# Mutating a minibinder against a DUF3251 domain-containing protein

The target is the DUF3251 domain-containing protein from Erwiniaceae: MKRTIVPLTMMLALSACSSPPQPAVAELHNEAGKLNQQVRQLTNQASAIERQSQLNLNSTSGAWLVPAANTPVELLSNAGKIRLSLSHVAQEANGTRAILHLRSADAASLPGMTAKIQWGQLDAASGKPLQAESLSQEIAIPSSLMPQPDAEVPLRLSGVMPQQLIYVRVHDLVVTSPAASAEKQP

The first parent sequence of the binder, a 68-residue minibinder, is: SSAARRERKIIEVLERLLAMGRRGFPPSEKPSIRRIVRRVERLVPRVMSGRARRKALRLVREIRRFLD

Backbone model:
Amino acid sequence: MKRTIVPLTMMLALSACSSPPQPAVAELHNEAGKLNQQVRQLTNQASAIERQSQLNLNSTSGAWLVPAANTPVELLSNAGKIRLSLSHVAQEANGTRAILHLRSADAASLPGMTAKIQWGQLDAASGKPLQAESLSQEIAIPSSLMPQPDAEVPLRLSGVMPQQLIYVRVHDLVVTSPAASAEKQP
Amino acid sequence: SSAARRERKIIEVLERLLAMGRRGFPPSEKPSIRRIVRRVERLVPRVMSGRARRKALRLVREIRRFLD
């Protein structure tokens, strides 16, 4: 059959005298590779969650998100308890893009807000931000026209590639406009 | 070996999760940690057997006590 090309393509130095390239062996290699990947992913995530927990326990202000943890952190603010998380962390030309998710734990809708974002790496010895001039920006979270408890804000985290992005800190969250209300309906 | 390395890493993950649970899992993280524990539990029979498997399943059970 013309699928014989597959065995031959491994044959730059191999001959047809080999039994068919042991499909069972190739499948076993693929399964081991999948297991290795799954174990690596879980190990990395567990380490990231541990780091995220430590950062937030040691912090006096703001919420620290470790991207690889993929778990939300709760920030107490004058807009109430806000649950924060990151998703869609990916490389861009000059840094990292991500989506910041904000969800009110207490209210039916989020107000308009601003927040400061700091990001980068940590010093291994001190656990403090590695770059003395912390990478930072201010973001706006506009209020929704309709009552809803969540918002998504695209982030462009320049200067740090995803593999080097250890943390994203959200702090100084300030209400700038009232939340949309549905109270006229009760 | 690759198999032994996978076994050690899974046991290490479970022991680290247990240590975190003893200190207290933040409530906002519990749903994600439950998912990780389920994924690790499903991997256990694929990466280990015998005494190591029994240890891993004990660790899973102990971690779950902190997840309600």
């Amino acid at each position: 059959m013309k699928r014989t090309i597959v065995p031959l393509t491994m044959m730059l130095a191999l001959s047809a005298c080999s039994s068919p390239p042991q499909p069972a062996v190739a499948e076993l290699h693929n399964e081991a590779g999948k297991l290795n990947q799954q174990v690596r992913q879980l190990t990395n995530q567990a380490s990231a969650i541990e780091r995220q927990s430590q950062l937030n326990l040691n912090s006096t202000s703001g919420a620290w998100l470790v991207p690889a943890a993929n778990t939300p952190v709760e920030l107490l603010s004058n807009a109430g308890k806000i649950r924060l998380s990151l998703s869609h962390v990916a490389q861009e030309a000059n840094g990292t893009r991500a989506i910041l998710h904000l969800r009110s734990a207490d209210a039916a809708s989020l107000p308009g807000m601003t927040a400061k974002i700091q990001w980068g790496q940590l010093d291994a010895a001190s656990g403090k931000p590695l770059q003395a001039e912390s990478l930072s920006q201010e973001i706006a979270i506009p209020s929704s026209l309709m009552p809803q408890p969540d918002a998504e804000v695209p982030l462009r985290l320049s200067g740090v590639m995803p593999q080097q992005l250890i943390y994203v800190r959200v702090h100084d969250l300030v209400v700038t406009s009232p939340a949309a209300s549905a109270e006229k309906q009760p | 070996s690759s198999a032994a390395r996978r076994e050690r890493k899974i046991i290490e993950v479970l022991e680290r999760l247990l240590a975190m649970g003893r200190r207290g899992f933040p409530p906002s993280e519990k749903p994600s940690i439950r998912r990780i524990v389920r994924r690790v539990e499903r991997l256990v029979p694929r990466v280990m057997s015998g005494r190591a498997r029994r240890k891993a399943l004990r660790l899973v059970r102990e971690i779950r006590r902190f997840l309600d």

The complexes were generated by a model and their binding was predicted by scoring them, so nothing here was measured.

## 1. R39H

R39 sits on the binder's second helix, where its side chain lay against L42 of the target. The mutation R39H replaced this long, charged side chain with a shorter aromatic ring. The mutant scored below the parent sequence, which was therefore kept. H39 still lay against target L42, so the listed contacts do not explain the drop.

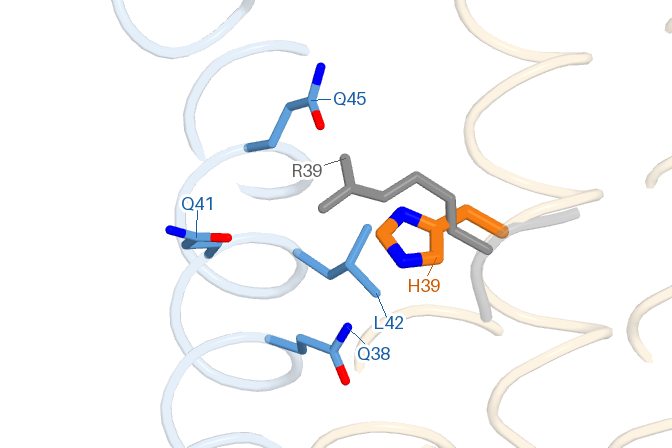
Close-up of the binder mutation R39H, with the old side chain in gray, the new one in orange and target residues Q38, Q41, L42 and Q45 in blue. Each close-up shows one of several predicted models, with close polar atoms joined by dashes; a bond that most other predictions lack is treated as absent in the text.

## 2. I33V, I36Y and V40R

This mutant carried three mutations on the second helix. In the parent sequence, I33 lay against target I49, I36 against target Q45, and V40 only grazed target L42. I33V trimmed a greasy side chain, I36Y brought in a large aromatic ring, and V40R put a long positive charge in place of a small greasy group.

Together they were predicted to diminish binding by a large margin, and none was kept. Y36 covered target L42, Q45 and A46 and hydrogen-bonded to the backbone of L42, while R40 reached target L42 and T43, with a hydrogen bond to T43. V33, however, lost I49 and only grazed target T71, and on the first helix R6 lost its packing against target L35 and N36. The smaller V33 may have left a greasy contact unfilled, but the three mutations cannot be separated here.

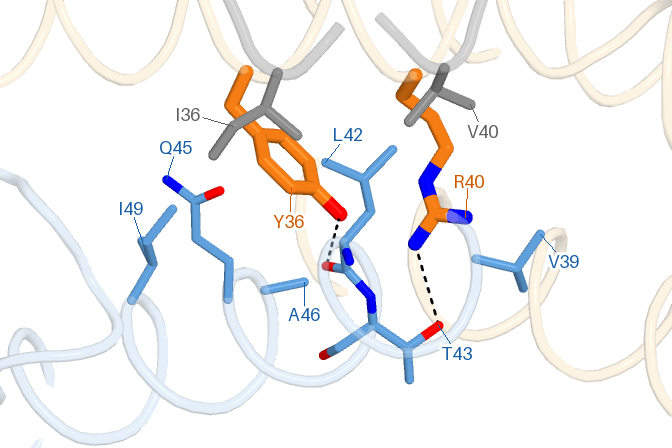
Close-up of the binder mutations I36Y and V40R, with target residues V39, L42, T43, Q45, A46 and I49.

## 3. K9F

K9, on the first helix, rested against target V39. K9F exchanged its flexible, positively charged chain for a flat, uncharged ring. The change was computed to be strongly unfavorable, and the parent sequence stayed in place. The model set the binder down differently, with F9 against target H29, A32 and N36. Losing the positive charge may be part of the reason, although the shift in placement makes a purely local explanation uncertain.

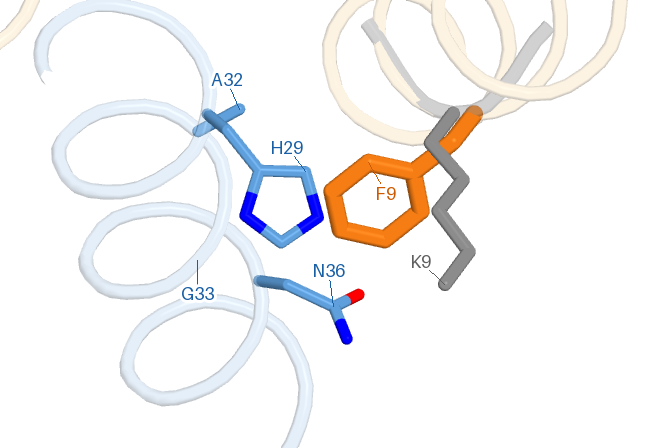
Close-up of the binder mutation K9F, with the old binder laid onto the new pose and target residues H29, A32, G33 and N36 drawn.

## 4. I10L

I10, next along the first helix, also lay against target V39. I10L kept the side chain greasy and the same size, changing only where it branches. This mutant was superior by the score, and L10 was carried into the parent sequence.

L10 held the same contact with V39. Around it, R16 gained packing against target A46 but lost its hydrogen bond to S47, L43 moved off target L42, and R46 lost its hydrogen bond to Q38. Since size and greasiness were unchanged, the gain probably comes from leucine's shape, though the contacts alone do not prove it.

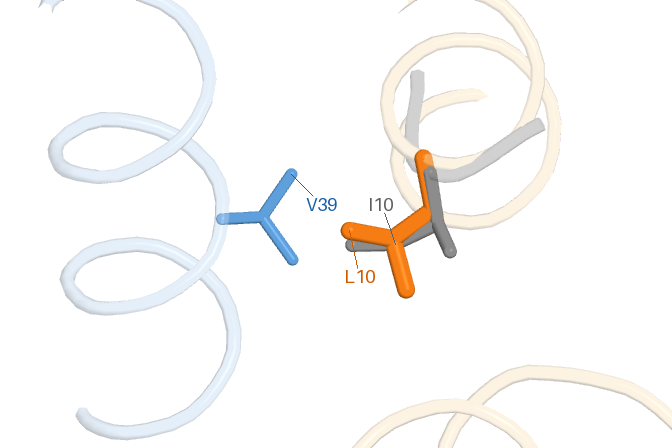
Close-up of the binder mutation I10L, with target residue V39.

## 5. R6I, S32N and L43N

The next mutant changed both helices. R6, on the first, packed against target L35, N36 and V39 and hydrogen-bonded to N36. On the second, S32 lay against target T71 and L43 against target Q38. R6I removed a positive charge, S32N enlarged a small polar side chain, and L43N made a greasy position polar.

The combination was predicted to bind much more weakly, and all three mutations were dropped. The binder settled in a different placement: I6 now met target L42, Q45 and A46, N43 met T43, and N32 had no lasting contact. Losing the R6 hydrogen bond and putting a polar group at 43 could each have hurt, but this mutant cannot say which mattered.

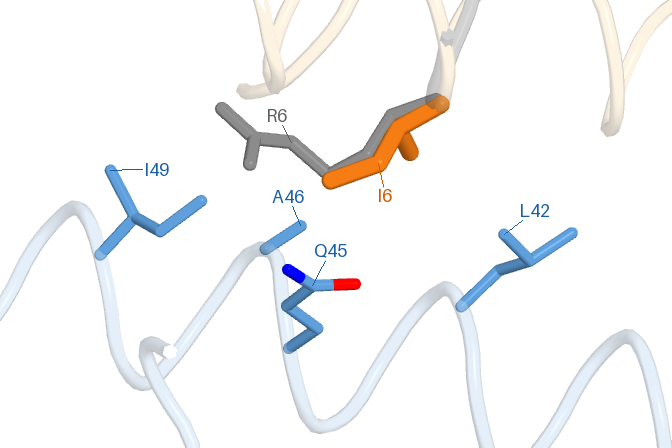
Close-up of the binder mutation R6I, with the old binder laid onto the new pose and target residues L42, Q45, A46 and I49 drawn.

## 6. S2E

S2, near the start of the first helix, hydrogen-bonded to target N36. S2E swapped this small polar residue for a longer, negatively charged one. The score was essentially unchanged, and the parent sequence kept its serine. E2 only skimmed target N36 and the hydrogen bond was gone, which suggests that this bond contributed little to the predicted binding.

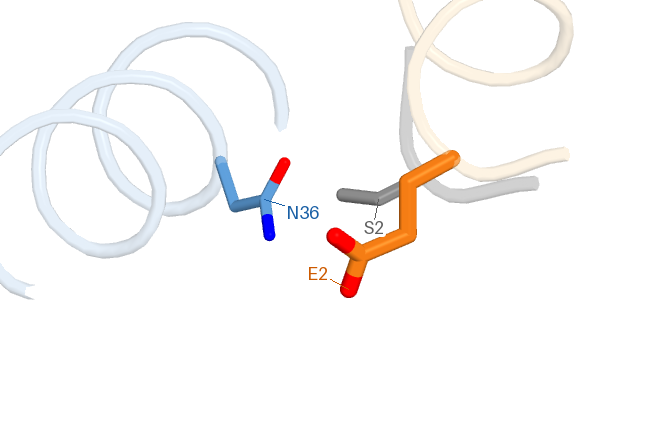
Close-up of the binder mutation S2E, with target residue N36.

## 7. V47Y

V47, on the second helix, made slight contact with target L35. V47Y put a much bulkier aromatic ring there. By the score the mutant was far inferior to the parent sequence, and valine was retained.

Y47 itself made more contact, lying against target L35 and V39. Elsewhere, R6 lost its packing against those same two residues and S2 lost its hydrogen bond to N36, while V13, R16 and L17 picked up contacts with target S47 or A46. The bulky ring probably took space that R6 had been using.

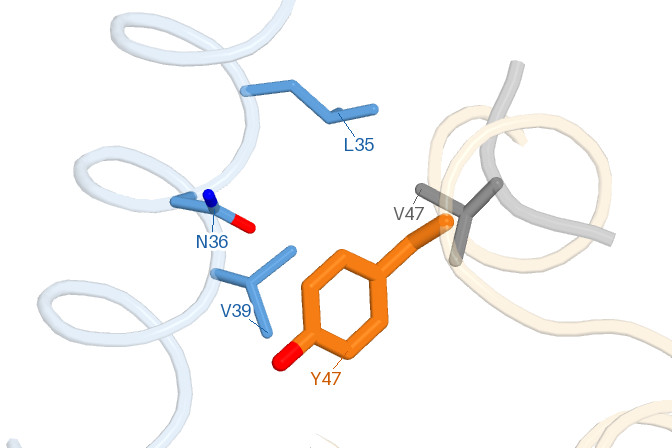
Close-up of the binder mutation V47Y, with target residues L35, N36 and V39.

## 8. L10I, V13I and S32A

L10 lay against target V39, V13 against target T43 and A46, and S32 against target T71. L10I undid the earlier change at that position, V13I added a little greasy bulk, and S32A removed a hydroxyl group.

Taken together, the three made no real difference to the score, and the parent sequence was left alone. I10 and A32 had no lasting contact, and I13 moved to target L42. R16 lost A46, R23 lost a salt bridge with target E50, and V40 lost L42. An even score from three mutations may hide effects that cancel, so it does not show that each is harmless.

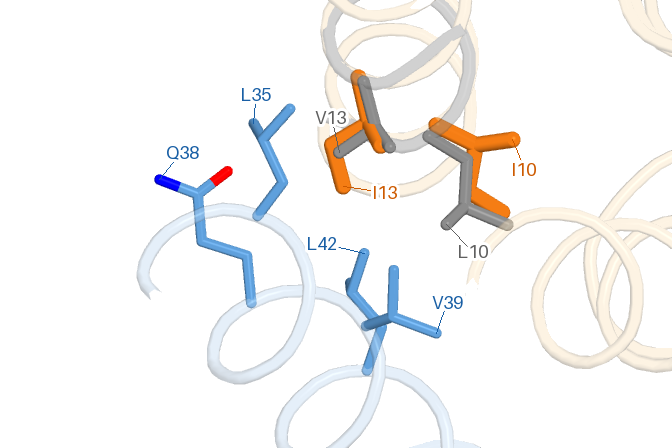
Close-up of the binder mutations V13I and L10I, with the old binder laid onto the new pose and target residues L35, Q38, V39 and L42 drawn.

## 9. S2E, S28Y and E29D

S2E returned, now with two mutations at the start of the second helix. S2 hydrogen-bonded to target N36. S28 hydrogen-bonded to the backbone of target P72 and touched E74, and E29 hydrogen-bonded to target Q52. S28Y introduced a broad aromatic ring, and E29D shortened an acidic side chain while keeping its charge.

This mutant was predicted to bind more tightly, and all three mutations entered the parent sequence. Y28 spread over target P72, E74 and R83. D29 hydrogen-bonded to target T71 and lay against I49, while E2 only brushed R40. On the first helix, K9 moved from V39 to T43, L10 let go of V39, and R6 came close to the like-charged R40. S2E alone had been neutral, so the gain more likely involves S28Y, E29D or both, with the aromatic surface of Y28 a plausible contributor.

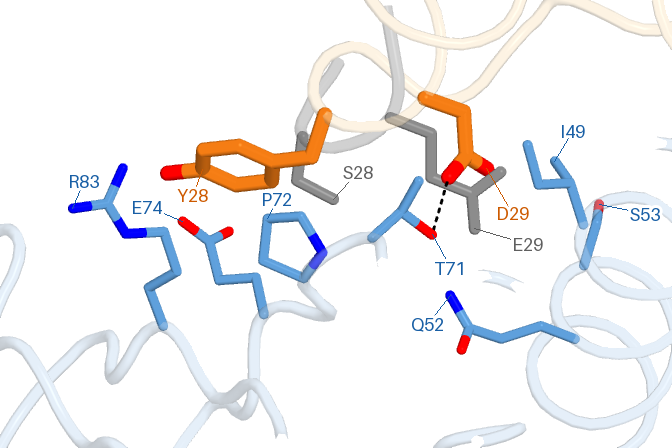
Close-up of the binder mutations S28Y and E29D, with target residues I49, Q52, S53, T71, P72, E74 and R83.

## 10. S32T

S32 made only light contact with target Q45, I49, N70 and T71. S32T added one methyl group and kept the hydroxyl. The mutant scored level with the parent sequence, which was not changed. T32 rested more firmly against target I49 and T71, but so small an addition seems to have bought no predicted benefit.

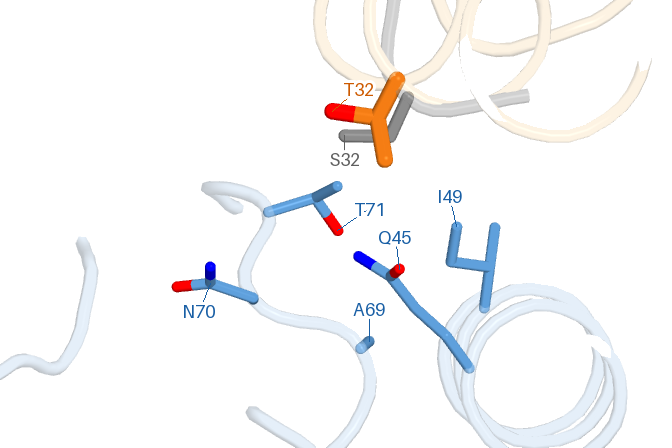
Close-up of the binder mutation S32T, with target residues Q45, I49, A69, N70 and T71.

## 11. L17I

L17, on the first helix, packed against target A46. L17I kept the size and greasiness and moved the branch closer to the backbone. It was computed to be highly unfavorable, so leucine remained. I17 had no lasting contact with the target, D29 lost I49, and I36 lost L42. With greasiness unchanged, the side chain's shape is the likely cause.

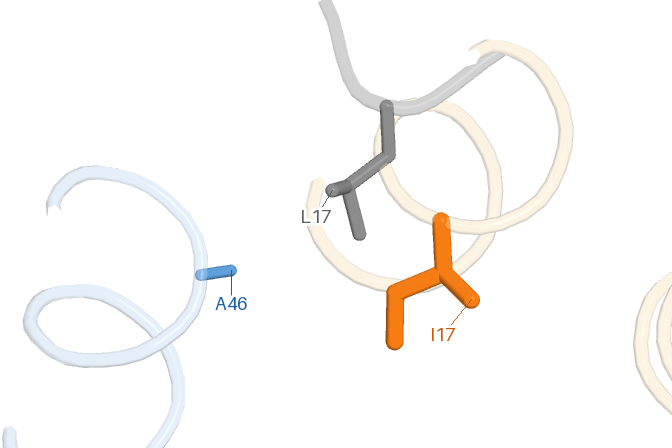
Close-up of the binder mutation L17I, with target residue A46.

## 12. L17R

The same leucine, still against target A46, was next replaced by arginine, which is longer and positively charged. L17R scored far below the parent sequence and was not kept. The model could not settle on a trustworthy placement, so no new contacts can be read from it. A charged group is probably a poor substitute for a greasy one beside A46.

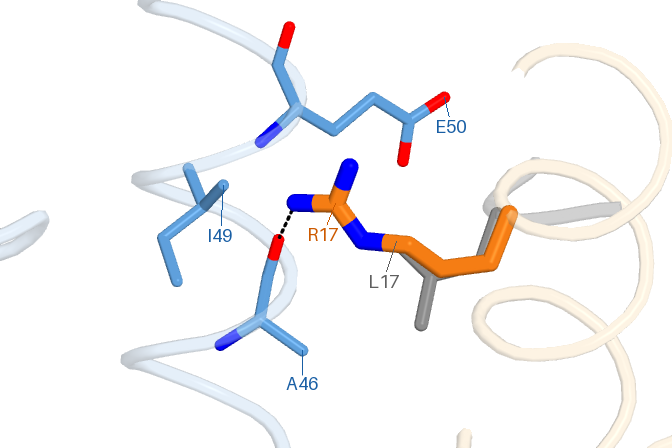
Close-up of the binder mutation L17R, with target residues A46, I49 and E50.

## 13. Y28S

Y28 covered target P72, E74 and R83. Y28S restored the original serine while leaving E2 and D29 in place, so it tested the tyrosine by itself. The mutant was predicted to bind more weakly, and Y28 stayed.

S28 again hydrogen-bonded to the backbone of target P72. R6 regained L35, K9 and L10 regained V39, and R6 no longer sat close to R40. Those recovered contacts did not make up the difference, so the tyrosine's broad surface probably matters more than the serine's hydrogen bond.

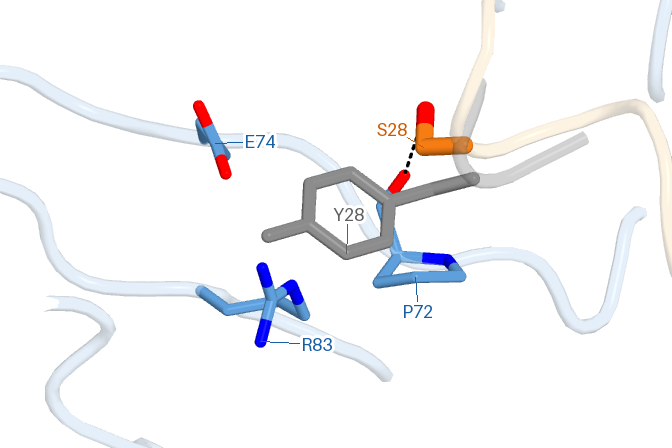
Close-up of the binder mutation Y28S, with target residues P72, E74 and R83.

## 14. R39Q

R39 still lay against target L42. R39Q removed the charge but kept a fairly long, polar side chain. No meaningful change in predicted binding followed, and arginine was kept. Q39 held the contact with L42, which suggests that the positive charge is not essential here.

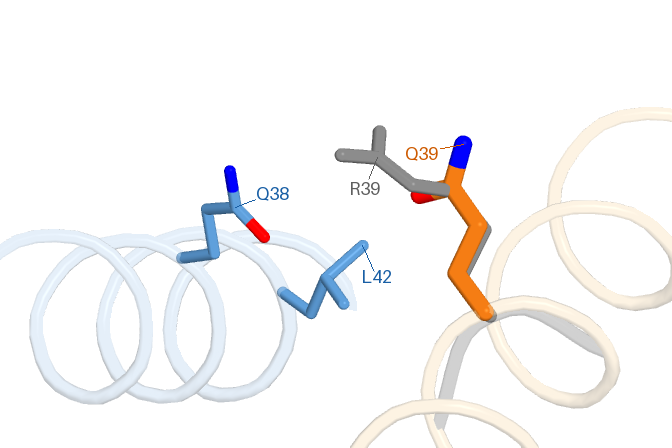
Close-up of the binder mutation R39Q, with target residues Q38 and L42.

## 15. K9L

K9 now lay against target T43. K9L made the position greasy and uncharged, without an aromatic ring. The mutant was far inferior by the score, and lysine was retained. L9 moved to target V39, R6 regained L35, and L10 regained V39, but V13 lost S47 and L17 lost A46. As with K9F, the lost positive charge is a possible reason.

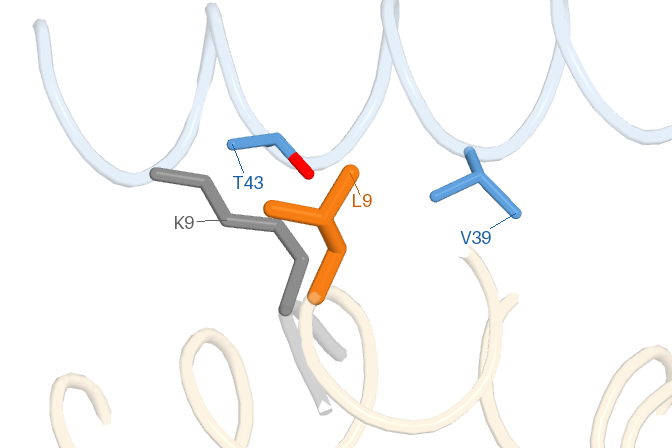
Close-up of the binder mutation K9L, with the old binder laid onto the new pose and target residues V39 and T43 drawn.

## The best design

The best design overall is the mutant from section 9, which carries S2E, I10L, S28Y and E29D. It is predicted to bind far more tightly than the first parent sequence.

Its sequence is: SEAARRERKLIEVLERLLAMGRRGFPPYDKPSIRRIVRRVERLVPRVMSGRARRKALRLVREIRRFLD

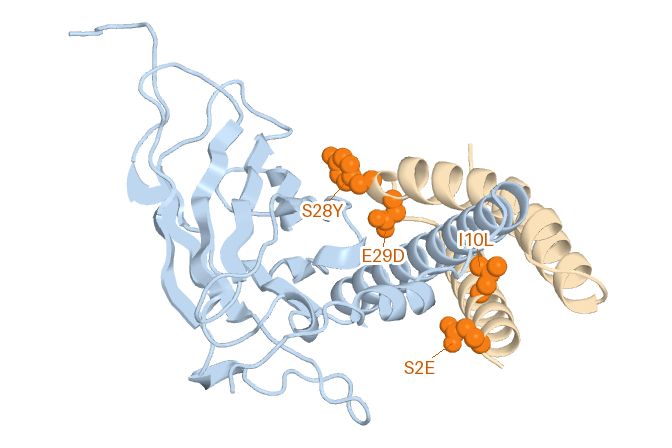
The whole complex, with the target in pale blue, the binder in pale orange and the side chains that differ from the start shown as orange spheres.

## What this target wants from a binder

The predictions favor two binder helices laid along a greasy stripe on the target, formed by L35, V39, L42, A46 and I49. On the first helix, position 17 calls for leucine: both isoleucine and arginine were predicted to cost a great deal. Position 10 also favored leucine over isoleucine when tested alone. Position 9 favors lysine, since neither phenylalanine nor leucine could replace it.

On the second helix, position 28 favors a broad aromatic side chain over target P72, E74 and R83. D29 fits beside I49 and T71, though its own share of the gain was never isolated. Position 47 suits a small greasy residue, and tyrosine there is best avoided.

I33, I36, V40 and L43 supply greasy contacts, but were changed only in groups, so their individual needs remain uncertain. The same holds for R6, which hydrogen-bonds to target N36. R16 and R46 pair with the acidic target residues E50 and E31, and keeping them is sensible though untested.

Some positions are forgiving. Glutamate at 2, threonine at 32 and glutamine at 39 left the score about level, although histidine at 39 lowered it. The predictions therefore favor keeping the greasy core and the lysine at 9, and looking for gains at the edge, where a larger surface can reach the P72 loop.